Client: The target is an Agromyces transcriptional regulator, the AbiEi antitoxin of a type IV toxin-antitoxin system: MDDWEVRRVAVFGARDAAVRTSSAETRSSHVRVRRGIYVDNSDWAEKEREARHFVRMQTVSASMRSAPVFSHQSAALIWGLPVVGVPLQVQLIAAGRVGVRSQRGIRWHNDALRDSEIAEVGGFLVTNLERTLVDLARACTFPSAVAALDAGIRTSFESPVAGRVRGVEPARLGELVNAAARRRGVRAARRAVAFADARSGSAGESVSRANLHLLGFPAPELQVPFRRDDGGFDIVDFDWPALGRFGEFDGRGKYLRDEYTAERTIEEIVLAEKDREDRIRRHRPLGVRWGWDVALEPMKLHRHMVMHGFHPAG

The starting minibinder has 66 residues: MKFIRIRNFKIDGLSARIKIIEFGGSIYVWIFIRSDSDTLVQYFIKIDKNGKVTASNVIPPRNRKK

Predicted structure:
Amino acid sequence: MDDWEVRRVAVFGARDAAVRTSSAETRSSHVRVRRGIYVDNSDWAEKEREARHFVRMQTVSASMRSAPVFSHQSAALIWGLPVVGVPLQVQLIAAGRVGVRSQRGIRWHNDALRDSEIAEVGGFLVTNLERTLVDLARACTFPSAVAALDAGIRTSFESPVAGRVRGVEPARLGELVNAAARRRGVRAARRAVAFADARSGSAGESVSRANLHLLGFPAPELQVPFRRDDGGFDIVDFDWPALGRFGEFDGRGKYLRDEYTAERTIEEIVLAEKDREDRIRRHRPLGVRWGWDVALEPMKLHRHMVMHGFHPAG
Amino acid sequence: MKFIRIRNFKIDGLSARIKIIEFGGSIYVWIFIRSDSDTLVQYFIKIDKNGKVTASNVIPPRNRKK
């Protein structure tokens, strides 16, 4: 085996990582405007925080003498689960270790950890998917827990570092939560696991669904197809057939990434959305749309839904 | 899990740390490389219990929307 040049290997890998670290930080605060085109950077800023969190996890791995086991929101990012509000601190399980050093940017969780609960994913040691979902269900707010659970109980989903992964059966999560009886957050976890629904299509839909439930609004049907004349389907996020209404969560970032805008003009995107909405309204005459700022704020969501004729049951 | 080794060394102005862990019958090797510009690159090698070797470059995900 011939010696390989260290400079050649380092230049390739180091430049990729360096560009992402430095450029991501600079770009996360500013988005260029071109002739009346605006890029909504709320979704962009969230994705930059996720990317920075991965860099922080690598930094923690490099600086610690032991091998860290990532947990909670850090594990969620590794598995490709939605994280509502990416924390600055990297999340680790202490696992009964003594002498864990206080470090800026690390949150230690004092939990027992069995070897069977550790997985290797894309070069990270992390709580396995079942344990990660249970930890999030116990530790997060109900909407944040539901967002992770809805994704994690799908048949499969994509991890940014491992590709496609198999989801967890809801019944299995129920068993694990019941086995964690007497631990902090178990009642909240039981509720979130019981509420989880694999049909939810995004974190925003999951947060919206959770908050609508907490506010007492009627439960929607999820991801409902409406047939088009060409034989295709328009799929709505939320449907209330008995009320003649549908709902759509709009994170706004899905139309404004460079990838999407390079393929179509903003005008073409806007016209296509109008045509789609017109088609859906033939089936449900009243639609309601909202974004993250409404979905995340229960009082704003309540006001928005009431203004569109929804009434809480209780 | 069993910690085996950690090594620090320099090659042509690059700082590197190698961490080796045994876990579940597999050997995991992390190689962390820094340049003079404070850049961190992570390579990962797994040797499974059957002796199969995989190696990868651990690159943080780009900002993505899917």

What does the site look like?

Consultant: The binder's strands lie against the target's helix around Gln58 and Ala62, the following loop from Met64 to Ala67, and the strands and turn from Ile118 to Leu125. These offer backbone groups for hydrogen bonding, nonpolar patches and the acidic Glu120. All structures and binding outcomes here are computed, and none has been measured.

Client: I21K+T39L+V41T: keep or toss?

Consultant: Toss; predicted binding worsens. In the starting binder, Ile21, Thr39 and Val41 rest against target Ala67, Ala18 and Ala14, respectively. Lysine and threonine may be too polar for their alanine neighbors, but the variant cannot be placed reliably, so its contacts are unknown. The start remains the running best.

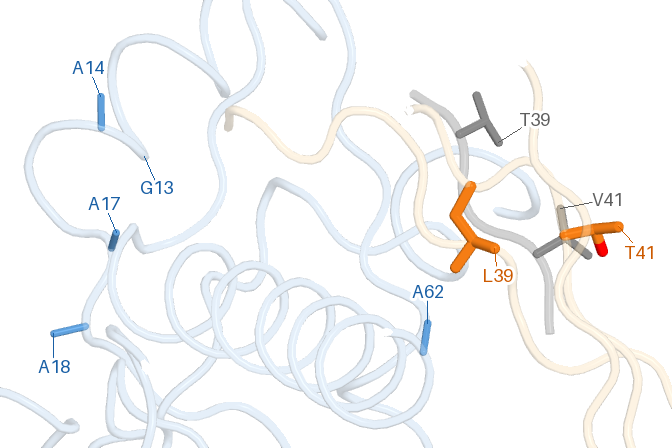
T39L+V41T near target Ala14 and Ala18, with old side chains gray, new ones orange and target residues blue. These views use one predicted model apiece and draw its polar contacts as dashes; the text counts only contacts that most of the models share.

Client: Suppose K19R+Q42W were present. Would this be a poorer binder?

Consultant: No, a better one is predicted, and it becomes the running best. Binder Lys19 hydrogen-bonds to the backbone of target Ser61, Met64 and Ser66. Arginine keeps those bonds, adds the Arg65 backbone and lies against Ser66 and Ala67; its broad guanidinium group plausibly suits this loop. Binder Trp42 trades glutamine's hydrogen bonds for packing against target Gln58, Gly123 and Phe124. The binder also shifts, losing contacts from its Ile21 and Val58, and neither substitution can take sole credit.

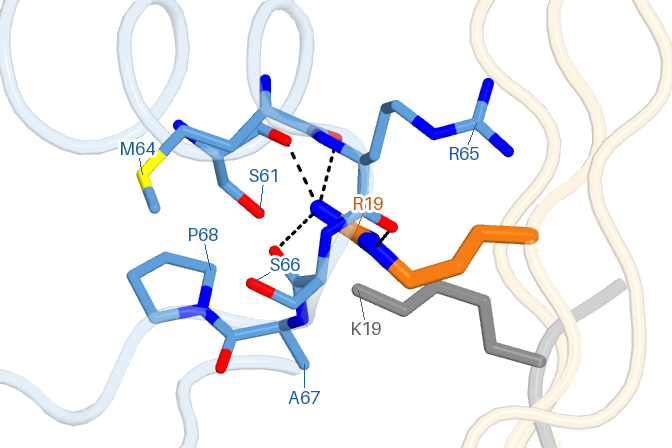
K19R beside target Ser61, Met64, Arg65, Ser66 and Ala67.

Client: What is the expected outcome of F23Y+A55R relative to the running best?

Consultant: Likely much impaired. Binder Tyr23 retains phenylalanine's packing on target Asp115 and Ile118 and adds a bond to the Asp115 backbone. Binder Ala55 only grazes target Glu120, whereas arginine reaches Trp4. However, the binder moves, and its Arg17 and Arg19 lose bonds to the backbone of target Met64 and Ser66, respectively. The new contacts may come at the loop's expense.

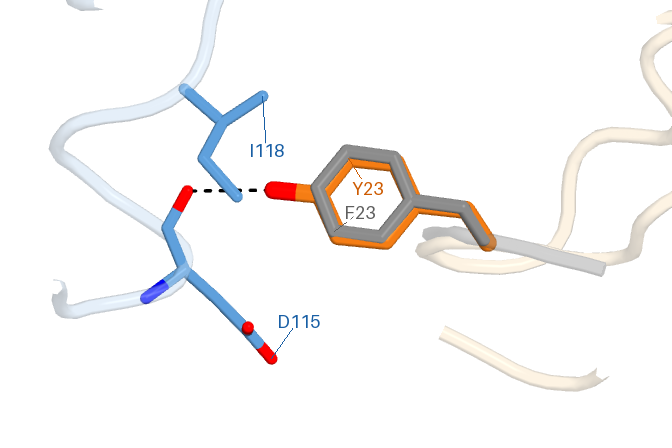
F23Y beside target Asp115 and Ile118.

Client: Is Y43D+S56N an upgrade?

Consultant: No, a predicted downgrade. Binder Tyr43 brushes target Val9, while aspartate finds no lasting partner. Binder Asn56, unlike serine, engages target Arg7 and Arg8, bonding to the Arg7 backbone. Despite further gains elsewhere, binder Arg17 loses target Met64 and binder Tyr28 leaves target Leu125, which may outweigh them.

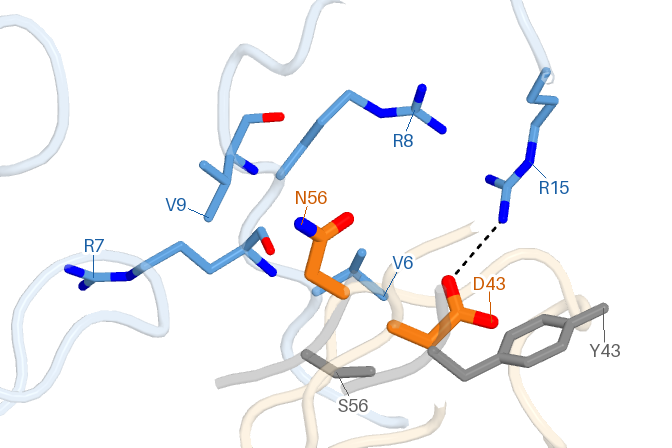
Y43D+S56N near target Arg7, Arg8 and Val9, with the old binder overlaid on the new pose.

Client: R19S+V41Y: keep or toss?

Consultant: Toss; computed binding worsens sharply. Binder Ser19 loses arginine's entire network with target Ser61 and the adjoining loop, presumably because it is too short. Binder Tyr41 also gives up valine's contact with target Ala18. The lost network is the likelier cause, though the substitutions are not separated.

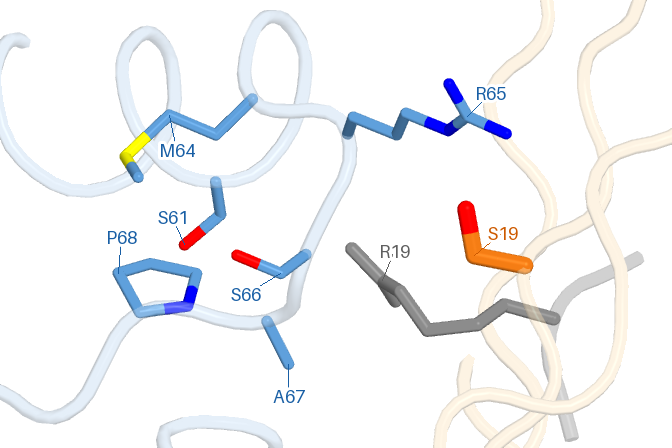
R19S beside target Ser61 and the Met64 to Pro68 loop.

Client: Suppose W42H+N57S were present. Would binding be poorer?

Consultant: Yes, far poorer in the prediction. Binder Trp42 covers target Gln58, Gly123 and Phe124, but the smaller, more polar histidine reaches only Gln58. Binder Ser57 drops asparagine's contact with target Arg8, and binder Tyr28 slips off target Leu125. Both substitutions appear to leave less surface covered.

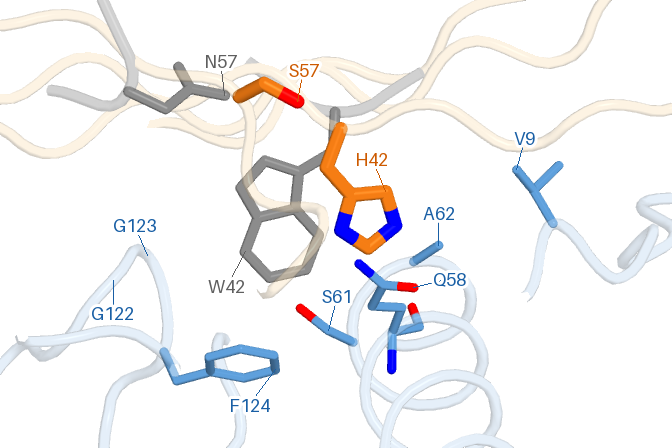
W42H+N57S with target Val9, Gln58, Gly123 and Phe124.

Client: What should I expect from W42Q+I59T against the running best?

Consultant: Likely impaired binding. Binder Gln42 touches target Gln58 and bonds to its backbone, but lacks tryptophan's packing on Gly123 and Phe124. Binder Thr59 just skims target Gln58, where isoleucine has no stable contact, and binder Tyr28 again loses target Leu125. Together with the histidine variant, this suggests that binder position 42 benefits from a broad ring.

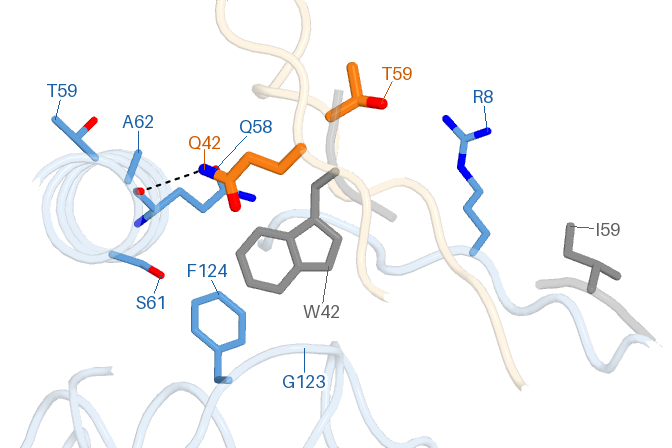
W42Q+I59T near target Gln58, Gly123 and Phe124.

Client: Is I6W+R17Y+Y43T an upgrade?

Consultant: No, a modelled downgrade. Binder Trp6 extends isoleucine's contact with target Arg65 to Met64. But binder Tyr17 loses arginine's bonds to the backbone of target Ala62, Ser63 and Met64, and binder Thr43 loses a faint touch on target Val9. Binder Tyr28 also leaves target Leu125. The extra packing probably cannot repay these losses.

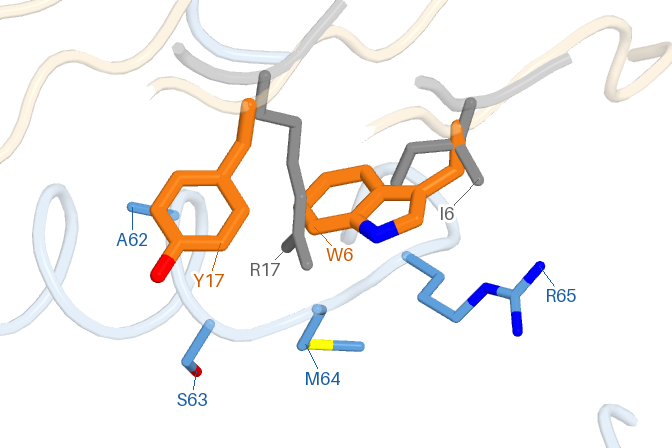
I6W+R17Y beside target Ala62, Ser63, Met64 and Arg65.

Client: A55T+V58Y+P60I: keep or toss?

Consultant: Keep; predicted binding improves, and these join K19R+Q42W in the running best. Binder Val58 and Pro60 have no consistent contacts beforehand. Now binder Tyr58 lies against target Gln58 and Phe124 and bonds to the Gly122 backbone, while binder Ile60 meets target Val55 and Gln58. Binder Thr55 loses alanine's marginal touch on target Glu120. Filling unused surface with tyrosine and isoleucine is a plausible explanation, though binder Arg19 also gains a bond to target Ser61.

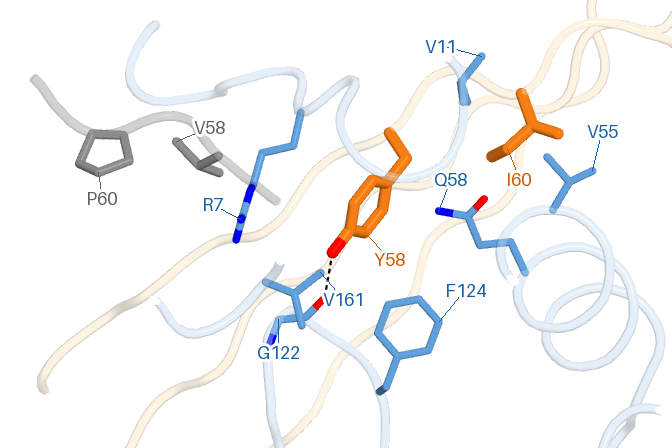
V58Y+P60I near target Val55, Gln58, Gly122 and Phe124, with the old binder overlaid on the new pose.

Client: Suppose R17Q+F23Y+I59V were present. Would this be a poorer binder?

Consultant: Yes, a poorer one is expected. Binder Arg17 bonds to the backbone of target Ala62 and Ser63, whereas glutamine hardly reaches Ala62 and Met64. Binder Val59 loses isoleucine's packing on target Val6. Binder Tyr23 again adds a bond to the target's Asp115 backbone, so an extra hydrogen bond does not guarantee a better variant.

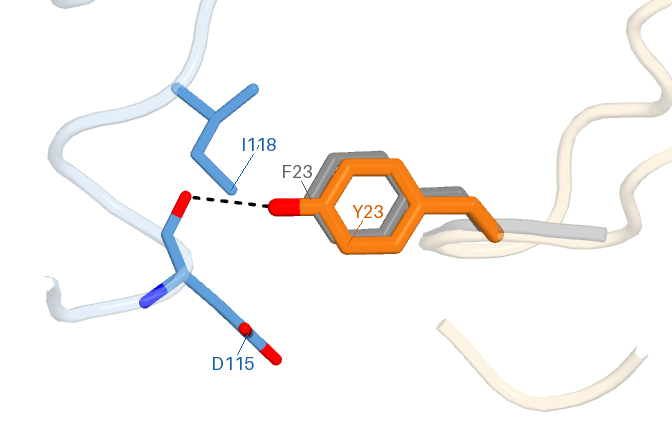
F23Y beside target Asp115 and Ile118, with the old binder overlaid on the new pose.

Client: How is Y28W+I60M expected to compare with the running best?

Consultant: Likely greatly impaired. Binder Trp28 touches target Glu120 and Leu125, just as tyrosine does. Binder Met60 keeps target Gln58 but loses Val55, perhaps fitting the helix less snugly than branched isoleucine, and binder Ser56 leaves target Gly122. These modest changes do not fully explain so large a drop.

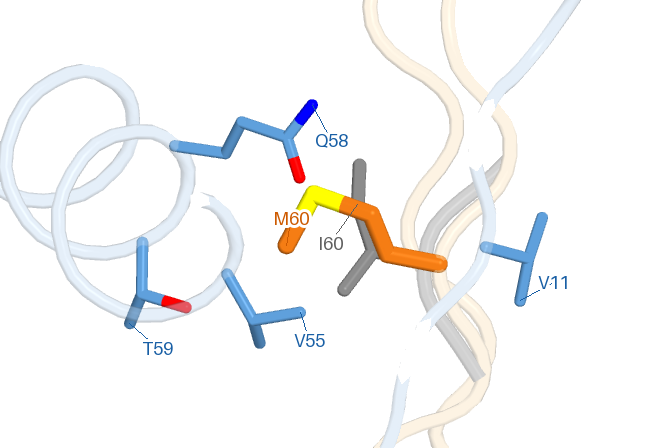
I60M near target Val55 and Gln58.

Client: Is I6F+N57K an upgrade?

Consultant: No, more of a predicted sidegrade, so the running best stands. Binder Phe6 adds target Met64 to the Arg65 contact. Binder Asn57 bonds to the target's Glu5 backbone; lysine touches target Val6 and bonds to Glu5 and Arg7 backbone to backbone, which does not require its charge. Binder Tyr58 meanwhile loses target Phe124, so gains and losses may cancel.

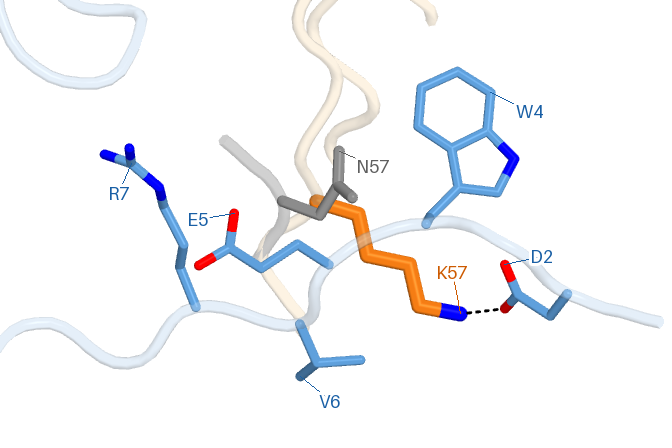
N57K beside target Glu5, Val6 and Arg7.

Client: F3L+Y58F: keep or toss?

Consultant: Toss; modelled binding worsens. Binder Leu3 loses phenylalanine's packing on target Arg65. Without tyrosine's hydroxyl, binder Phe58 keeps target Gln58 but loses the Gly122 bond and the Phe124 contact. Binder Ile60 also leaves target Val55. The hydroxyl may anchor this strand, although F3L could contribute to the decline.

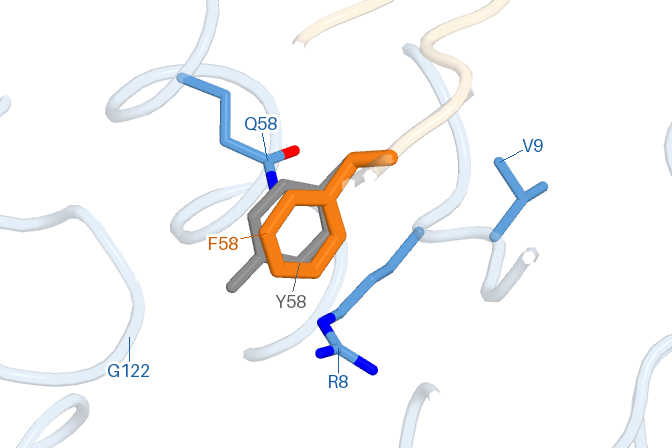
Y58F near target Gln58 and Gly122, with the old binder overlaid on the new pose.

Client: Suppose I6Y+K46R were present. Would binding be poorer?

Consultant: No, it is predicted to be better, making this the running best. Binder Tyr6 rests on target Arg65 as isoleucine does, and binder Arg46 preserves lysine's salt bridge with target Glu120. The binder shifts, bringing its Met1 against target Ile118. A ring and a guanidinium group may fit the same partners better, but the contacts leave the cause unclear.

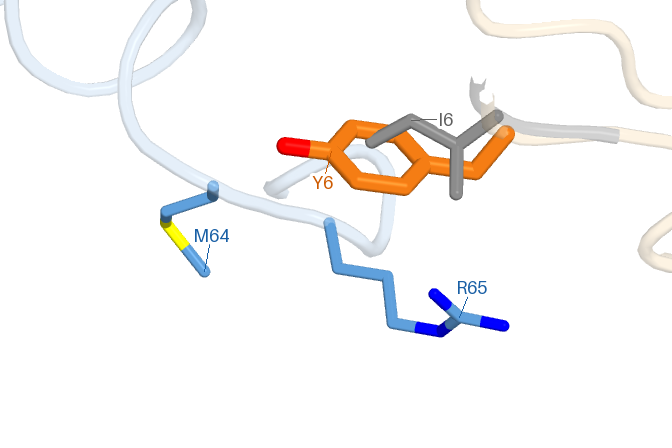
I6Y beside target Met64 and Arg65.

Client: What is the expected outcome of Y6F+F23L+S56L?

Consultant: Likely severely impaired relative to the running best. There, binder Tyr6 meets target Arg65, binder Phe23 covers target Asp115 and Ile118, and binder Ser56 sits against target Gly122. Leucine might cover too little in place of the ring, or crowd the turn in place of serine. With no trustworthy pose for this variant, that remains conjecture.

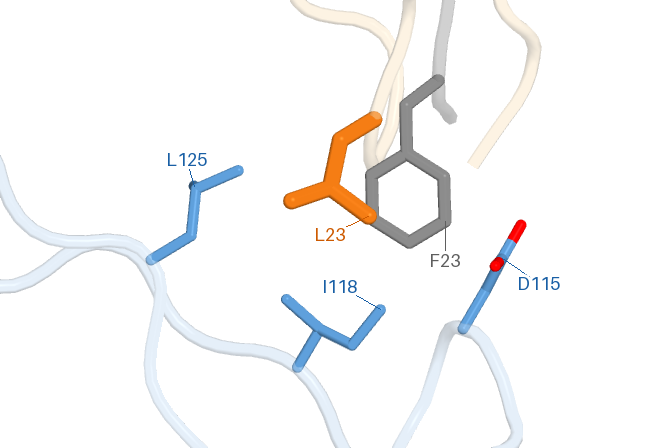
F23L near target Asp115, Ile118 and Leu125.

Client: Which design is best overall?

Consultant: The one carrying I6Y+K19R+Q42W+K46R+A55T+V58Y+P60I, which has a confidently modelled interface and is predicted to bind far better than the start: MKFIRYRNFKIDGLSARIRIIEFGGSIYVWIFIRSDSDTLVWYFIRIDKNGKVTTSNYIIPRNRKK

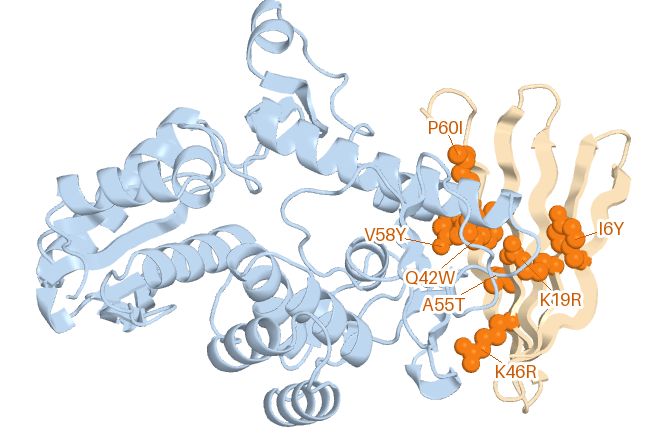
The whole final complex, with the target pale blue, the binder pale orange and side chains that differ from the start as orange spheres.

Client: What does this target want from a binder?

Consultant: The predictions favor long hydrogen-bond donors, binder Arg17 and Arg19, facing the target backbone from Ser61 to Ser66. They favor broad aromatics, binder Trp42 and Tyr58, around target Gln58 and Phe124, with a hydroxyl available for Gly122, and a branched nonpolar residue, binder Ile60, against target Val55. Around these, binder Phe3 and Tyr6 flank target Arg65, binder Phe23, Tyr28 and Trp30 cover the target's Ile118 and Leu125 patch, and binder Arg46 pairs with target Glu120.

They disfavor replacing binder Arg17 or Arg19 with the neutral residues tried, shrinking Trp42, removing the Tyr58 hydroxyl, and gaining peripheral contacts while loosening central ones. Every variant altering binder Phe23 also fares worse. Because the substitutions always come in groups, each single-position preference remains an inference.